Mutating a minibinder against molybdopterin synthase

The target is the catalytic subunit of molybdopterin synthase.

Target sequence: MDCIKITTDKIEVAESLSSLSNPSCGATACFIGTTRDSFEGKKVKQLSYEAFGKMALKELRKISDAMKSEWPIANVALIHRIGTVPVCETSVLVAASSAHRKDALEAVSFGIDAIKAKVPIWKKEEYEDGTYQWKENCECKNSVKHLTNEPE

Starting binder sequence: SGRMEAFKRDILDFAREFTKGVQKAHPGLRLEASVSDGGKVSIKASLADPEILRQLITTFFANVEKVREWHAQ

Predicted complex (target, then binder):
Amino acid sequence: MDCIKITTDKIEVAESLSSLSNPSCGATACFIGTTRDSFEGKKVKQLSYEAFGKMALKELRKISDAMKSEWPIANVALIHRIGTVPVCETSVLVAASSAHRKDALEAVSFGIDAIKAKVPIWKKEEYEDGTYQWKENCECKNSVKHLTNEPE
Amino acid sequence: SGRMEAFKRDILDFAREFTKGVQKAHPGLRLEASVSDGGKVSIKASLADPEILRQLITTFFANVEKVREWHAQ
Repeated sequence: MDCIKITTDKIEVAESLSSLSNPSCGATACFIGTTRDSFEGKKVKQLSYEAFGKMALKELRKISDAMKSEWPIANVALIHRIGTVPVCETSVLVAASSAHRKDALEAVSFGIDAIKAKVPIWKKEEYEDGTYQWKENCECKNSVKHLTNEPE
Repeated sequence: SGRMEAFKRDILDFAREFTKGVQKAHPGLRLEASVSDGGKVSIKASLADPEILRQLITTFFANVEKVREWHAQ
């Protein structure tokens, strides 16, 4: 059973993975993103995520459709938590079930990259020293190039 | 075109939601967005802390590009 959502609730990873079970599937793969306790030498207290709600869920569904179109996978979980995500808690879960492991692993890798590149999510990263930064959710510089109108 | 009108509407909706969310931590943020007929997005923004304002502008435009890609297919 697919699970595609933006939620303020804690992500229950084990329960979410169990929901992907299918008698025809011999594999489930996942990526679990968690809040780390450090960034560039500073101790991280927590992250606070926000999303453009109108578009974010629709974009997650489009990514799910792309995963199913490109790989023979059965069920997909794409879950992003918003609001405060303390150190060690899960901010994002990307998972897929398939008959064989390669399809699930490749689909999950595509899914997390697509979320970082396409879903309008941003965050406030708070440090133990009382400072903070506002950041985009995208890690990849090449994703920005793919969005530009400038020719090479 | 219909796609450009939808893009303009989504950018204005995004700007409103972004501003509202950030104002929870920075109630002094003022941000007004506009979109030209050619699809160029501009903002007028102010906040007392210039470093935070710079981070917010960078973050805002990073997400504008995600909205643009959504409409470009």

Every structure and outcome here is a computational prediction, and none has been measured.

Round 1. What follows from V to L at position 67, in the binder's second helix, where valine touches target F52 and M55? Result: Predicted affinity falls, and the starting design remains the baseline. Leucine keeps F52 but trades M55 for target P120, suggesting that the shorter valine fits this spot better.

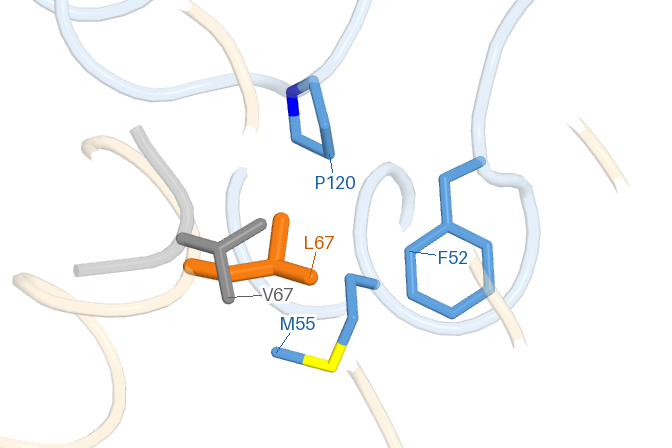
V to L at position 67, with the old side chain gray, the new one orange and target F52, M55 and P120 blue. Only one of the repeated predictions is pictured each time, with dashes for its possible hydrogen bonds; some don't hold up in repeat predictions, and the text doesn't count them.

Round 2. In the second helix, binder K66 lies along target A117, K118 and V119 and hydrogen-bonds to the backbone of K116 and V119, while binder W70 rests against target M55, K58, E59 and K62. What happens with K to I at position 66 and W to R at position 70? Result: The variant severely underperforms in silico, and its placement on the target is uncertain. Losing the lysine's hydrogen bonds, the broad tryptophan ring or both could be responsible.

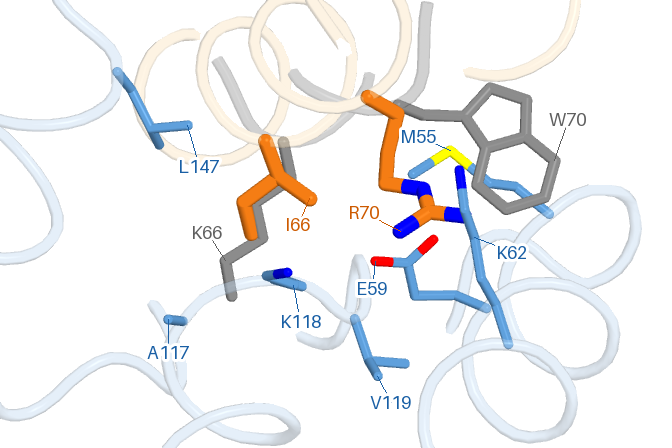
K to I at position 66 and W to R at position 70, overlaid on the earlier pose near target M55, E59, K62 and V119.

Round 3. Binder F14, in the first helix, touches target F52 and W122, while the binder's loop residue L29 has no stable partner on the target. How do F to L at position 14 and L to F at position 29 fare? Result: Computed binding goes up, and both mutations enter the baseline. L14 meets the same two aromatic rings, F29 still makes no lasting target contact, and binder D10 gains contact with target F52. The binder may settle differently, but neither mutation can be credited alone.

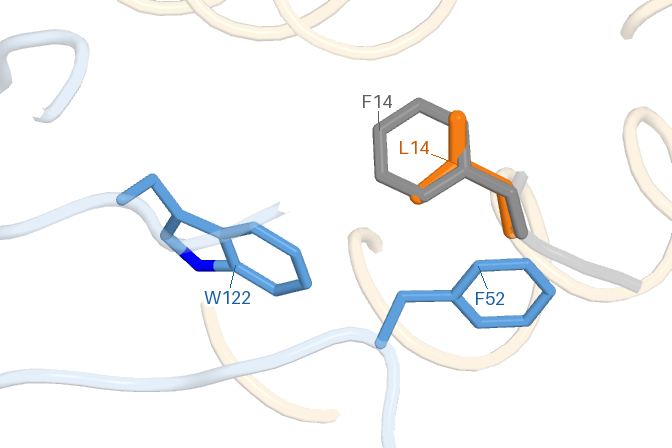
F to L at position 14, beside target F52 and W122.

Round 4. Binder S42, in the second strand, only brushes target E152, while binder K66 bonds to the target backbone at K116 and V119. What comes of S to W at position 42 with K to V at position 66? Result: The predicted effect is strongly negative. W42 finds no stable target contact, and V66 touches target K118 and P120 without the hydrogen bonds. Binder Q73 also leaves target K62, although binder K24 gains a salt bridge to target E50. The lost backbone bonds are a plausible cause, but the tryptophan may contribute.

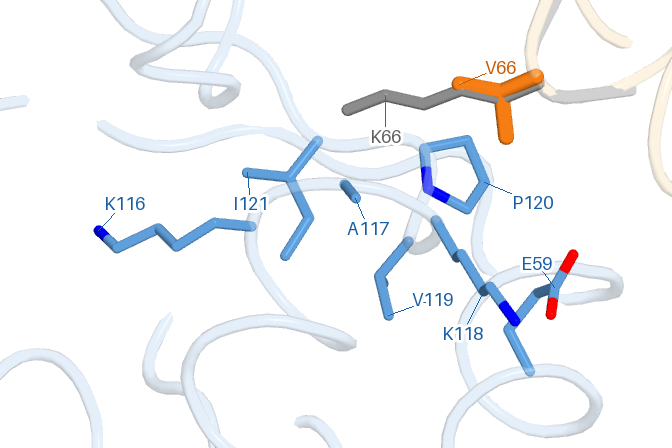
K to V at position 66, along target K116 through I121.

Round 5. Does K to L at position 40 matter, given that this lysine in the binder's second strand makes no consistent target contact? Result: Predicted affinity falls sharply. Leucine makes none either, so the contacts do not explain the loss.

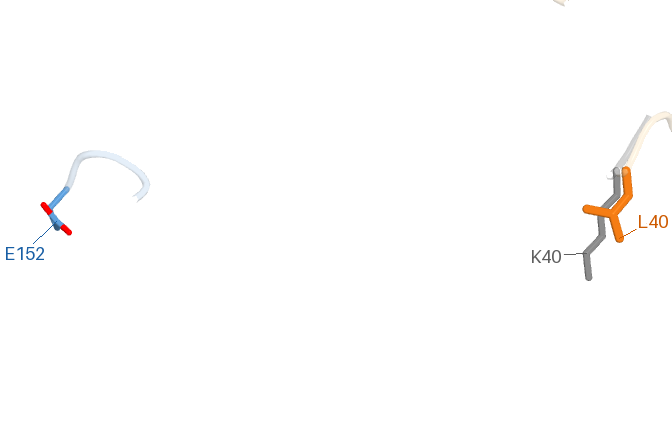
K to L at position 40, shown with target E152.

Round 6. In the first helix, binder D10 forms a salt bridge with target K54 and touches F52 and M55, while binder L14 meets target F52 and W122. What do D to E at position 10 and L to I at position 14 do? Result: Computed binding goes down steeply, and no reliable binding arrangement emerges. Charge and hydrophobicity are preserved, so shape may be the issue: glutamate is longer, and isoleucine branches closer to the backbone. Their effects cannot be separated here.

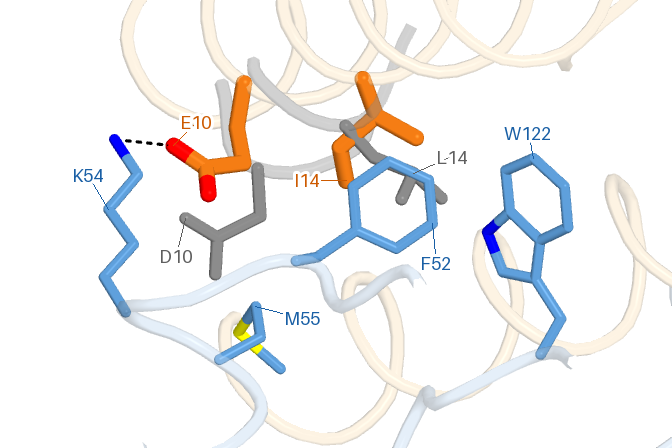
D to E at position 10 and L to I at position 14, with target F52, K54, M55 and W122.

Round 7. Binder G21, in the first helix, grazes target E50, and binder K40 has no regular target partner. What about G to Y at position 21 with K to Y at position 40? Result: The pair is expected to hurt greatly, and the binder cannot be placed with confidence. A large ring might crowd position 21, but replacing K40 alone is already costly in round 5.

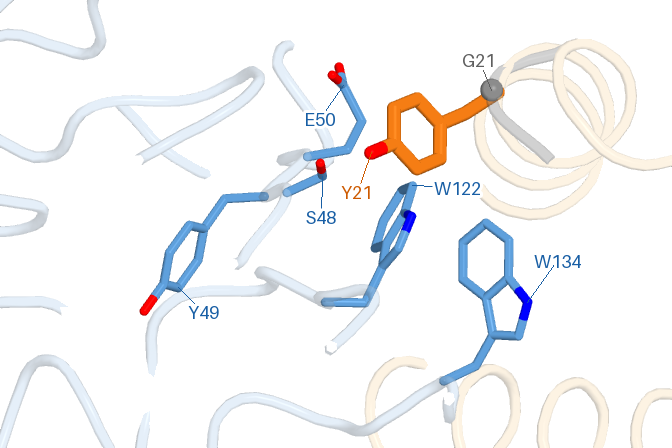
G to Y at position 21, near target E50, W122 and W134.

Round 8. Binder N63, in the second helix, touches target P120 and hydrogen-bonds to the backbone of I121. How does N to F at position 63 compare? Result: It underperforms the baseline in silico by a wide margin. The ring reaches target P120, I121, W122 and E136 but cannot make the hydrogen bond. Although binder K24 pairs with target E50, binder D10, D13 and L14 lose their respective interactions with target F52, K54 and W122. The added bulk probably disturbs the seating of the first helix.

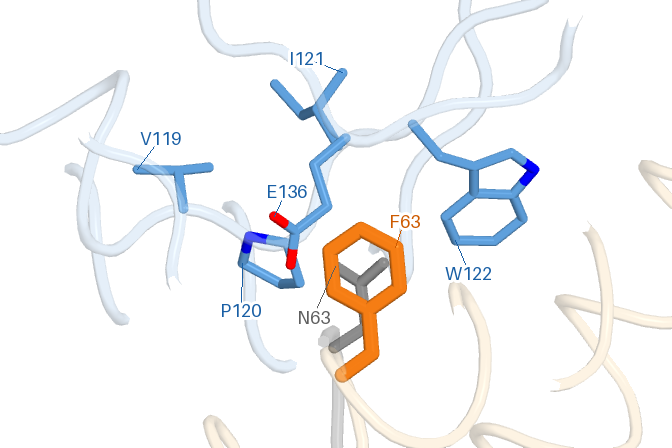
N to F at position 63, among target P120, I121, W122 and E136.

Round 9. What is the effect of A to Y at position 25, where the binder's first helix lightly touches target K124 and W134? Result: Predicted affinity is essentially unchanged, and the baseline keeps alanine. Tyrosine lies against target S48, K124 and W134, and binder K24 gains a salt bridge to target E50, while binder Q73 loses target K62. The gains may be offset, or simply worth little.

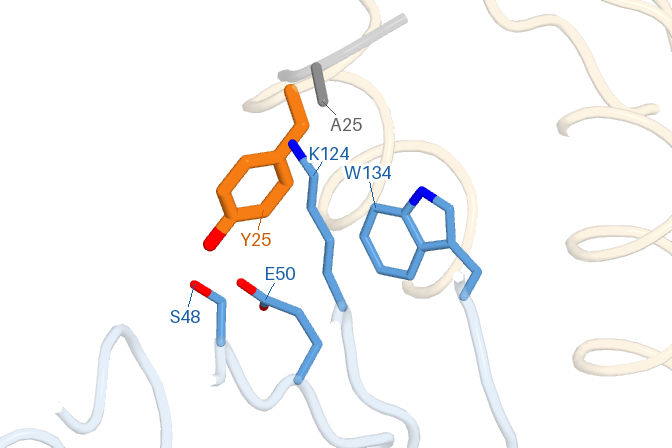
A to Y at position 25, with target S48, E50, K124 and W134.

Round 10. Binder A62, in the second helix, sits against target E136. What follows from A to K at position 62? Result: Computed binding goes down a long way. Lysine still touches E136 but forms no salt bridge despite the opposite charge. Its long side chain may be hard to accommodate.

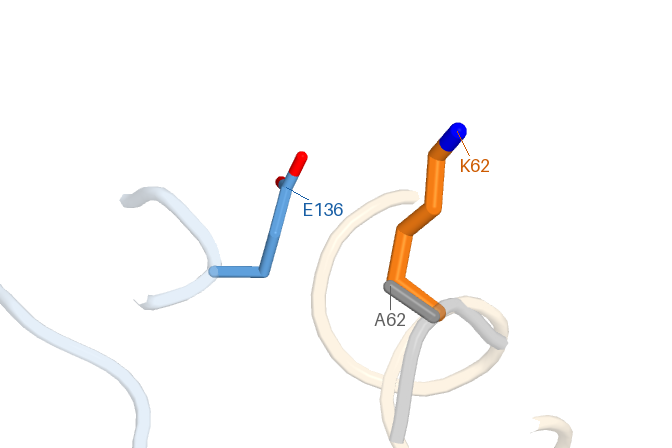
A to K at position 62, beside target E136.

Round 11. The binder's loop residue H26 rests on target Y132 and W134 and hydrogen-bonds to Y132. How does H to D at position 26 fare? Result: The variant outperforms the baseline in silico and replaces it. Aspartate gives up packing against W134 but hydrogen-bonds to both residues, and binder A25 settles against target K124. A carboxylate can accept bonds from both a tyrosine hydroxyl and a tryptophan NH, which likely explains the gain.

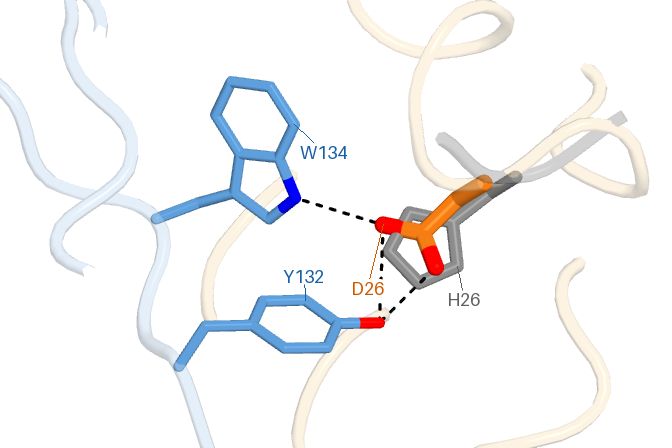
H to D at position 26, with target Y132 and W134.

Round 12. What happens with A to E at position 62, where the binder's alanine contacts target E136? Result: A large fall in predicted affinity follows. Glutamate reaches target L147 but puts its negative charge close to E136, and binder Q55 loses its packing against target W134. Repulsion may add to the cost, but since lysine also fares poorly, a need for a small side chain better fits both rounds.

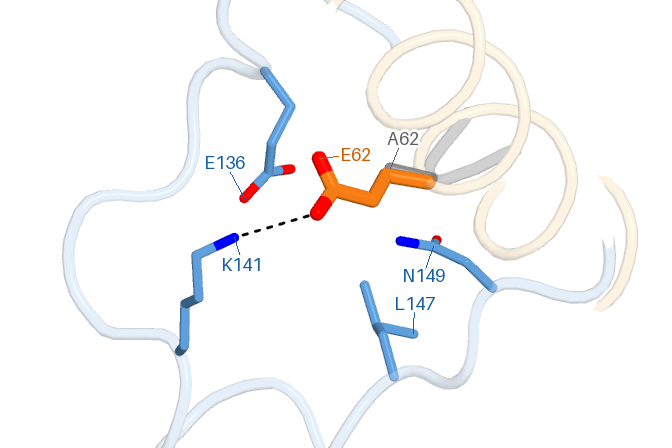
A to E at position 62, near target E136 and L147.

Round 13. Binder Q55, in the second helix, touches target Q133 and W134 and hydrogen-bonds to the W134 backbone. What does V, in the mutation Q to V at position 55, do here? Result: The predicted effect is negative. Valine keeps only the packing against W134, and binder T59 loses target K135 while binder N63 gains target W122. The missing backbone bond is the likely cost.

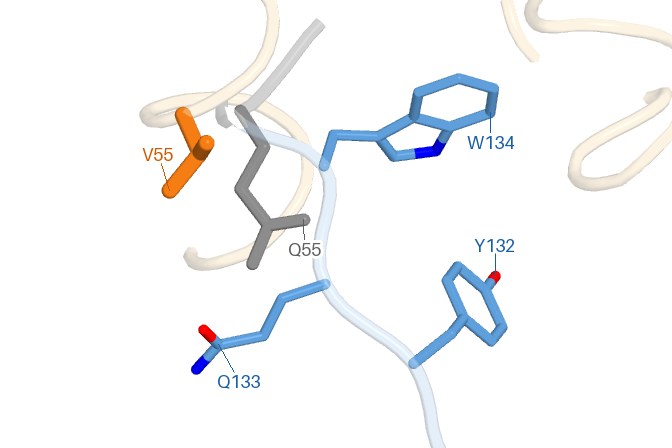
Q to V at position 55, along target Y132, Q133 and W134.

Round 14. Binder L14 meets target F52 and W122, while binder N63 touches target P120 and bonds to the I121 backbone. What comes of L to W at position 14 with N to M at position 63? Result: Computed binding goes down markedly. W14 keeps the same partners, and M63 touches target P120, W122 and E136 without the hydrogen bond. Binder D10 and V67 lose target F52, and binder E17 loses its bond to the backbone of target G53. Either larger side chain could be crowding the area around W122.

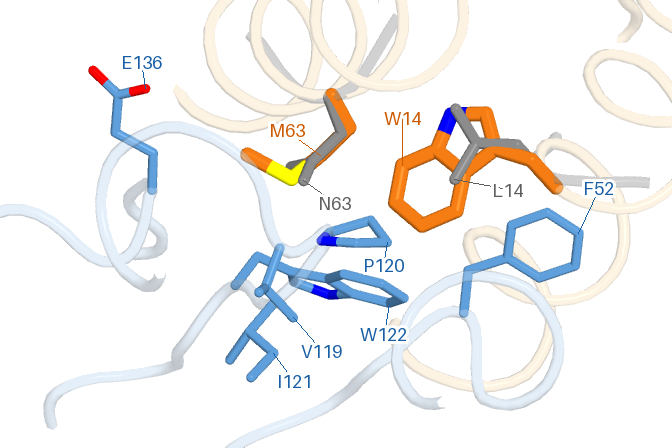
L to W at position 14 and N to M at position 63, around target F52, P120 and W122.

Round 15. How does Q to R at position 55 affect the binder, whose glutamine lies along target Q133 and W134 and bonds to the latter's backbone? Result: It underperforms in silico. Arginine only skims those residues. It can donate hydrogen bonds, but apparently lacks the geometry to make this one.

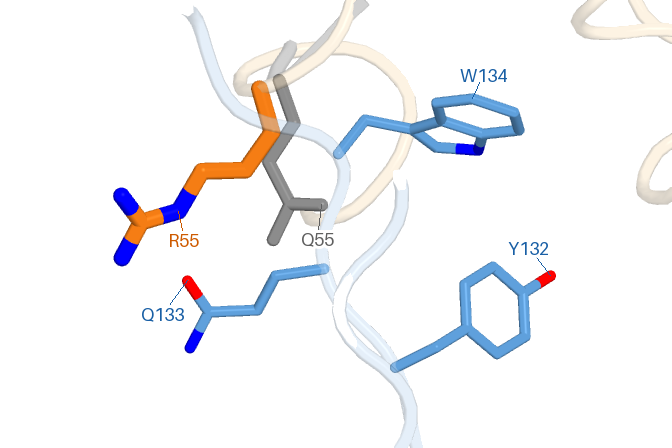
Q to R at position 55, beside target Y132, Q133 and W134.

Round 16. What about E to P at position 69, where the binder's second helix makes faint contact with target A117? Result: This mutation is expected to hurt badly. Proline has no stable target contact, and binder Q73 loses a hydrogen bond to target K62. Lacking a backbone NH, proline probably distorts the helical turn that carries binder K66 and W70.

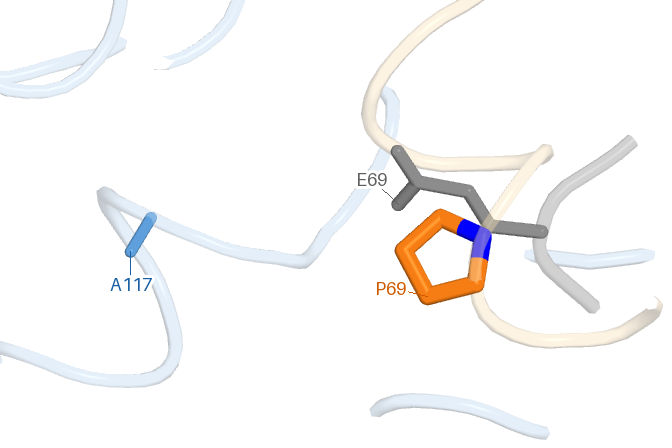
E to P at position 69, near target A117.

Round 17. What follows from Q to T at position 55, replacing the binder glutamine that touches target Q133 and bonds to the W134 backbone? Result: Predicted affinity falls. Threonine just grazes W134 and seems too short to make the bond. Valine, arginine and threonine all lose it, which supports its importance.

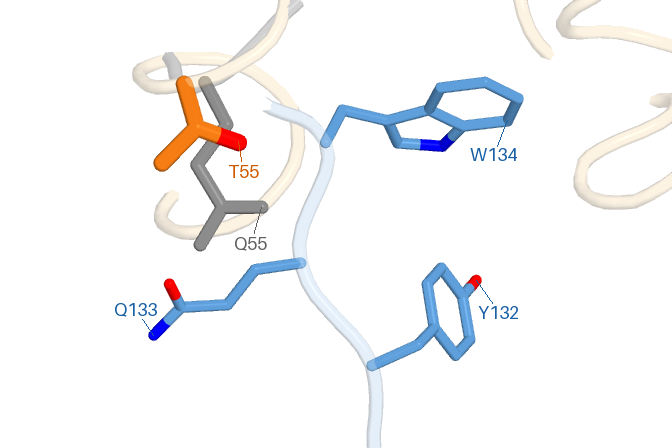
Q to T at position 55, with target Y132, Q133 and W134.

Round 18. Binder T59, in the second helix, contacts target W122 and K135. How does T to I at position 59 compare? Result: Predicted affinity rises, and the mutation joins the baseline. Isoleucine keeps both partners and adds target W134 and E136, while binder N63 gains W122. Binder E17 and N63 lose their bonds to the backbones of target G53 and I121, and binder Q55 packs less against W134. Better hydrophobic packing on the two tryptophans appears to outweigh these losses.

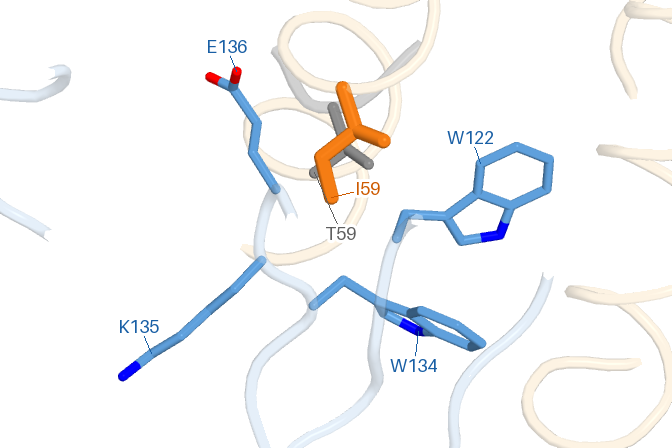
T to I at position 59, among target W122, W134, K135 and E136.

Round 19. What is the effect of G to S at position 21, where the binder's first helix brushes target E50 and W134? Result: Computed binding holds about level, so glycine stays. Serine touches target E50 and W122 and hydrogen-bonds to W122, and binder K24 forms a salt bridge with E50. These polar contacts may only repay the cost of displacing water.

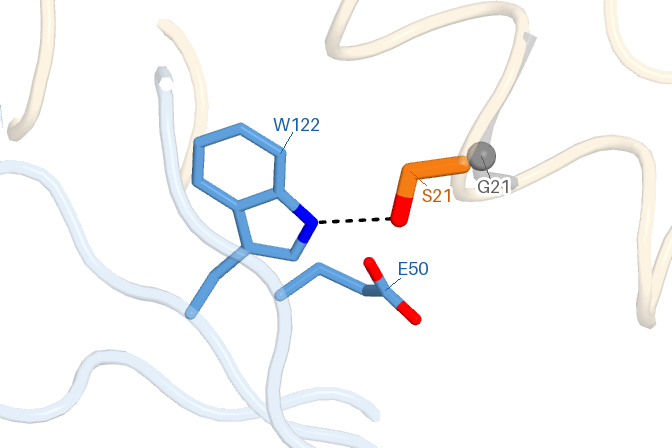
G to S at position 21, beside target E50 and W122.

The best design is the baseline from round 18, which far outperforms the start in silico. It carries F to L at position 14, H to D at position 26, L to F at position 29 and T to I at position 59.

Final binder sequence: SGRMEAFKRDILDLAREFTKGVQKADPGFRLEASVSDGGKVSIKASLADPEILRQLITIFFANVEKVREWHAQ

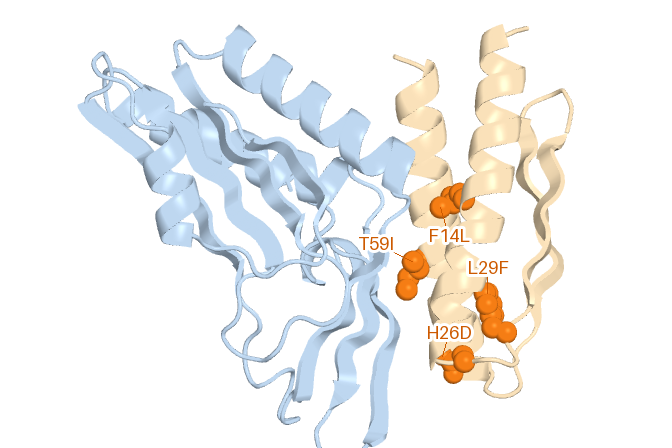
The final complex, with the target pale blue, the binder pale orange and the side chains that differ from the start as orange spheres.

Against this target, the predictions favor a closely fitted hydrophobic face. Binder L14, F18, V22, L56, I59 and V67 cover target F52, M55, W122 and W134, while binder W70 lies against a target helix. Around them, the preferred polar groups are aspartate at position 26 for target Y132 and W134, and glutamine at position 55 for the W134 backbone. The best design also keeps D10 and D13 paired with target K54, and K66 bonded to the backbone of target V119, although none of these is tested alone.

The predictions argue against long charged side chains at position 62, a bulky ring at 63, leucine at 67 and proline at 69. They also favor keeping binder K40, for reasons the contacts do not reveal. Extra contacts from serine at position 21 or tyrosine at 25 bring no clear predicted gain.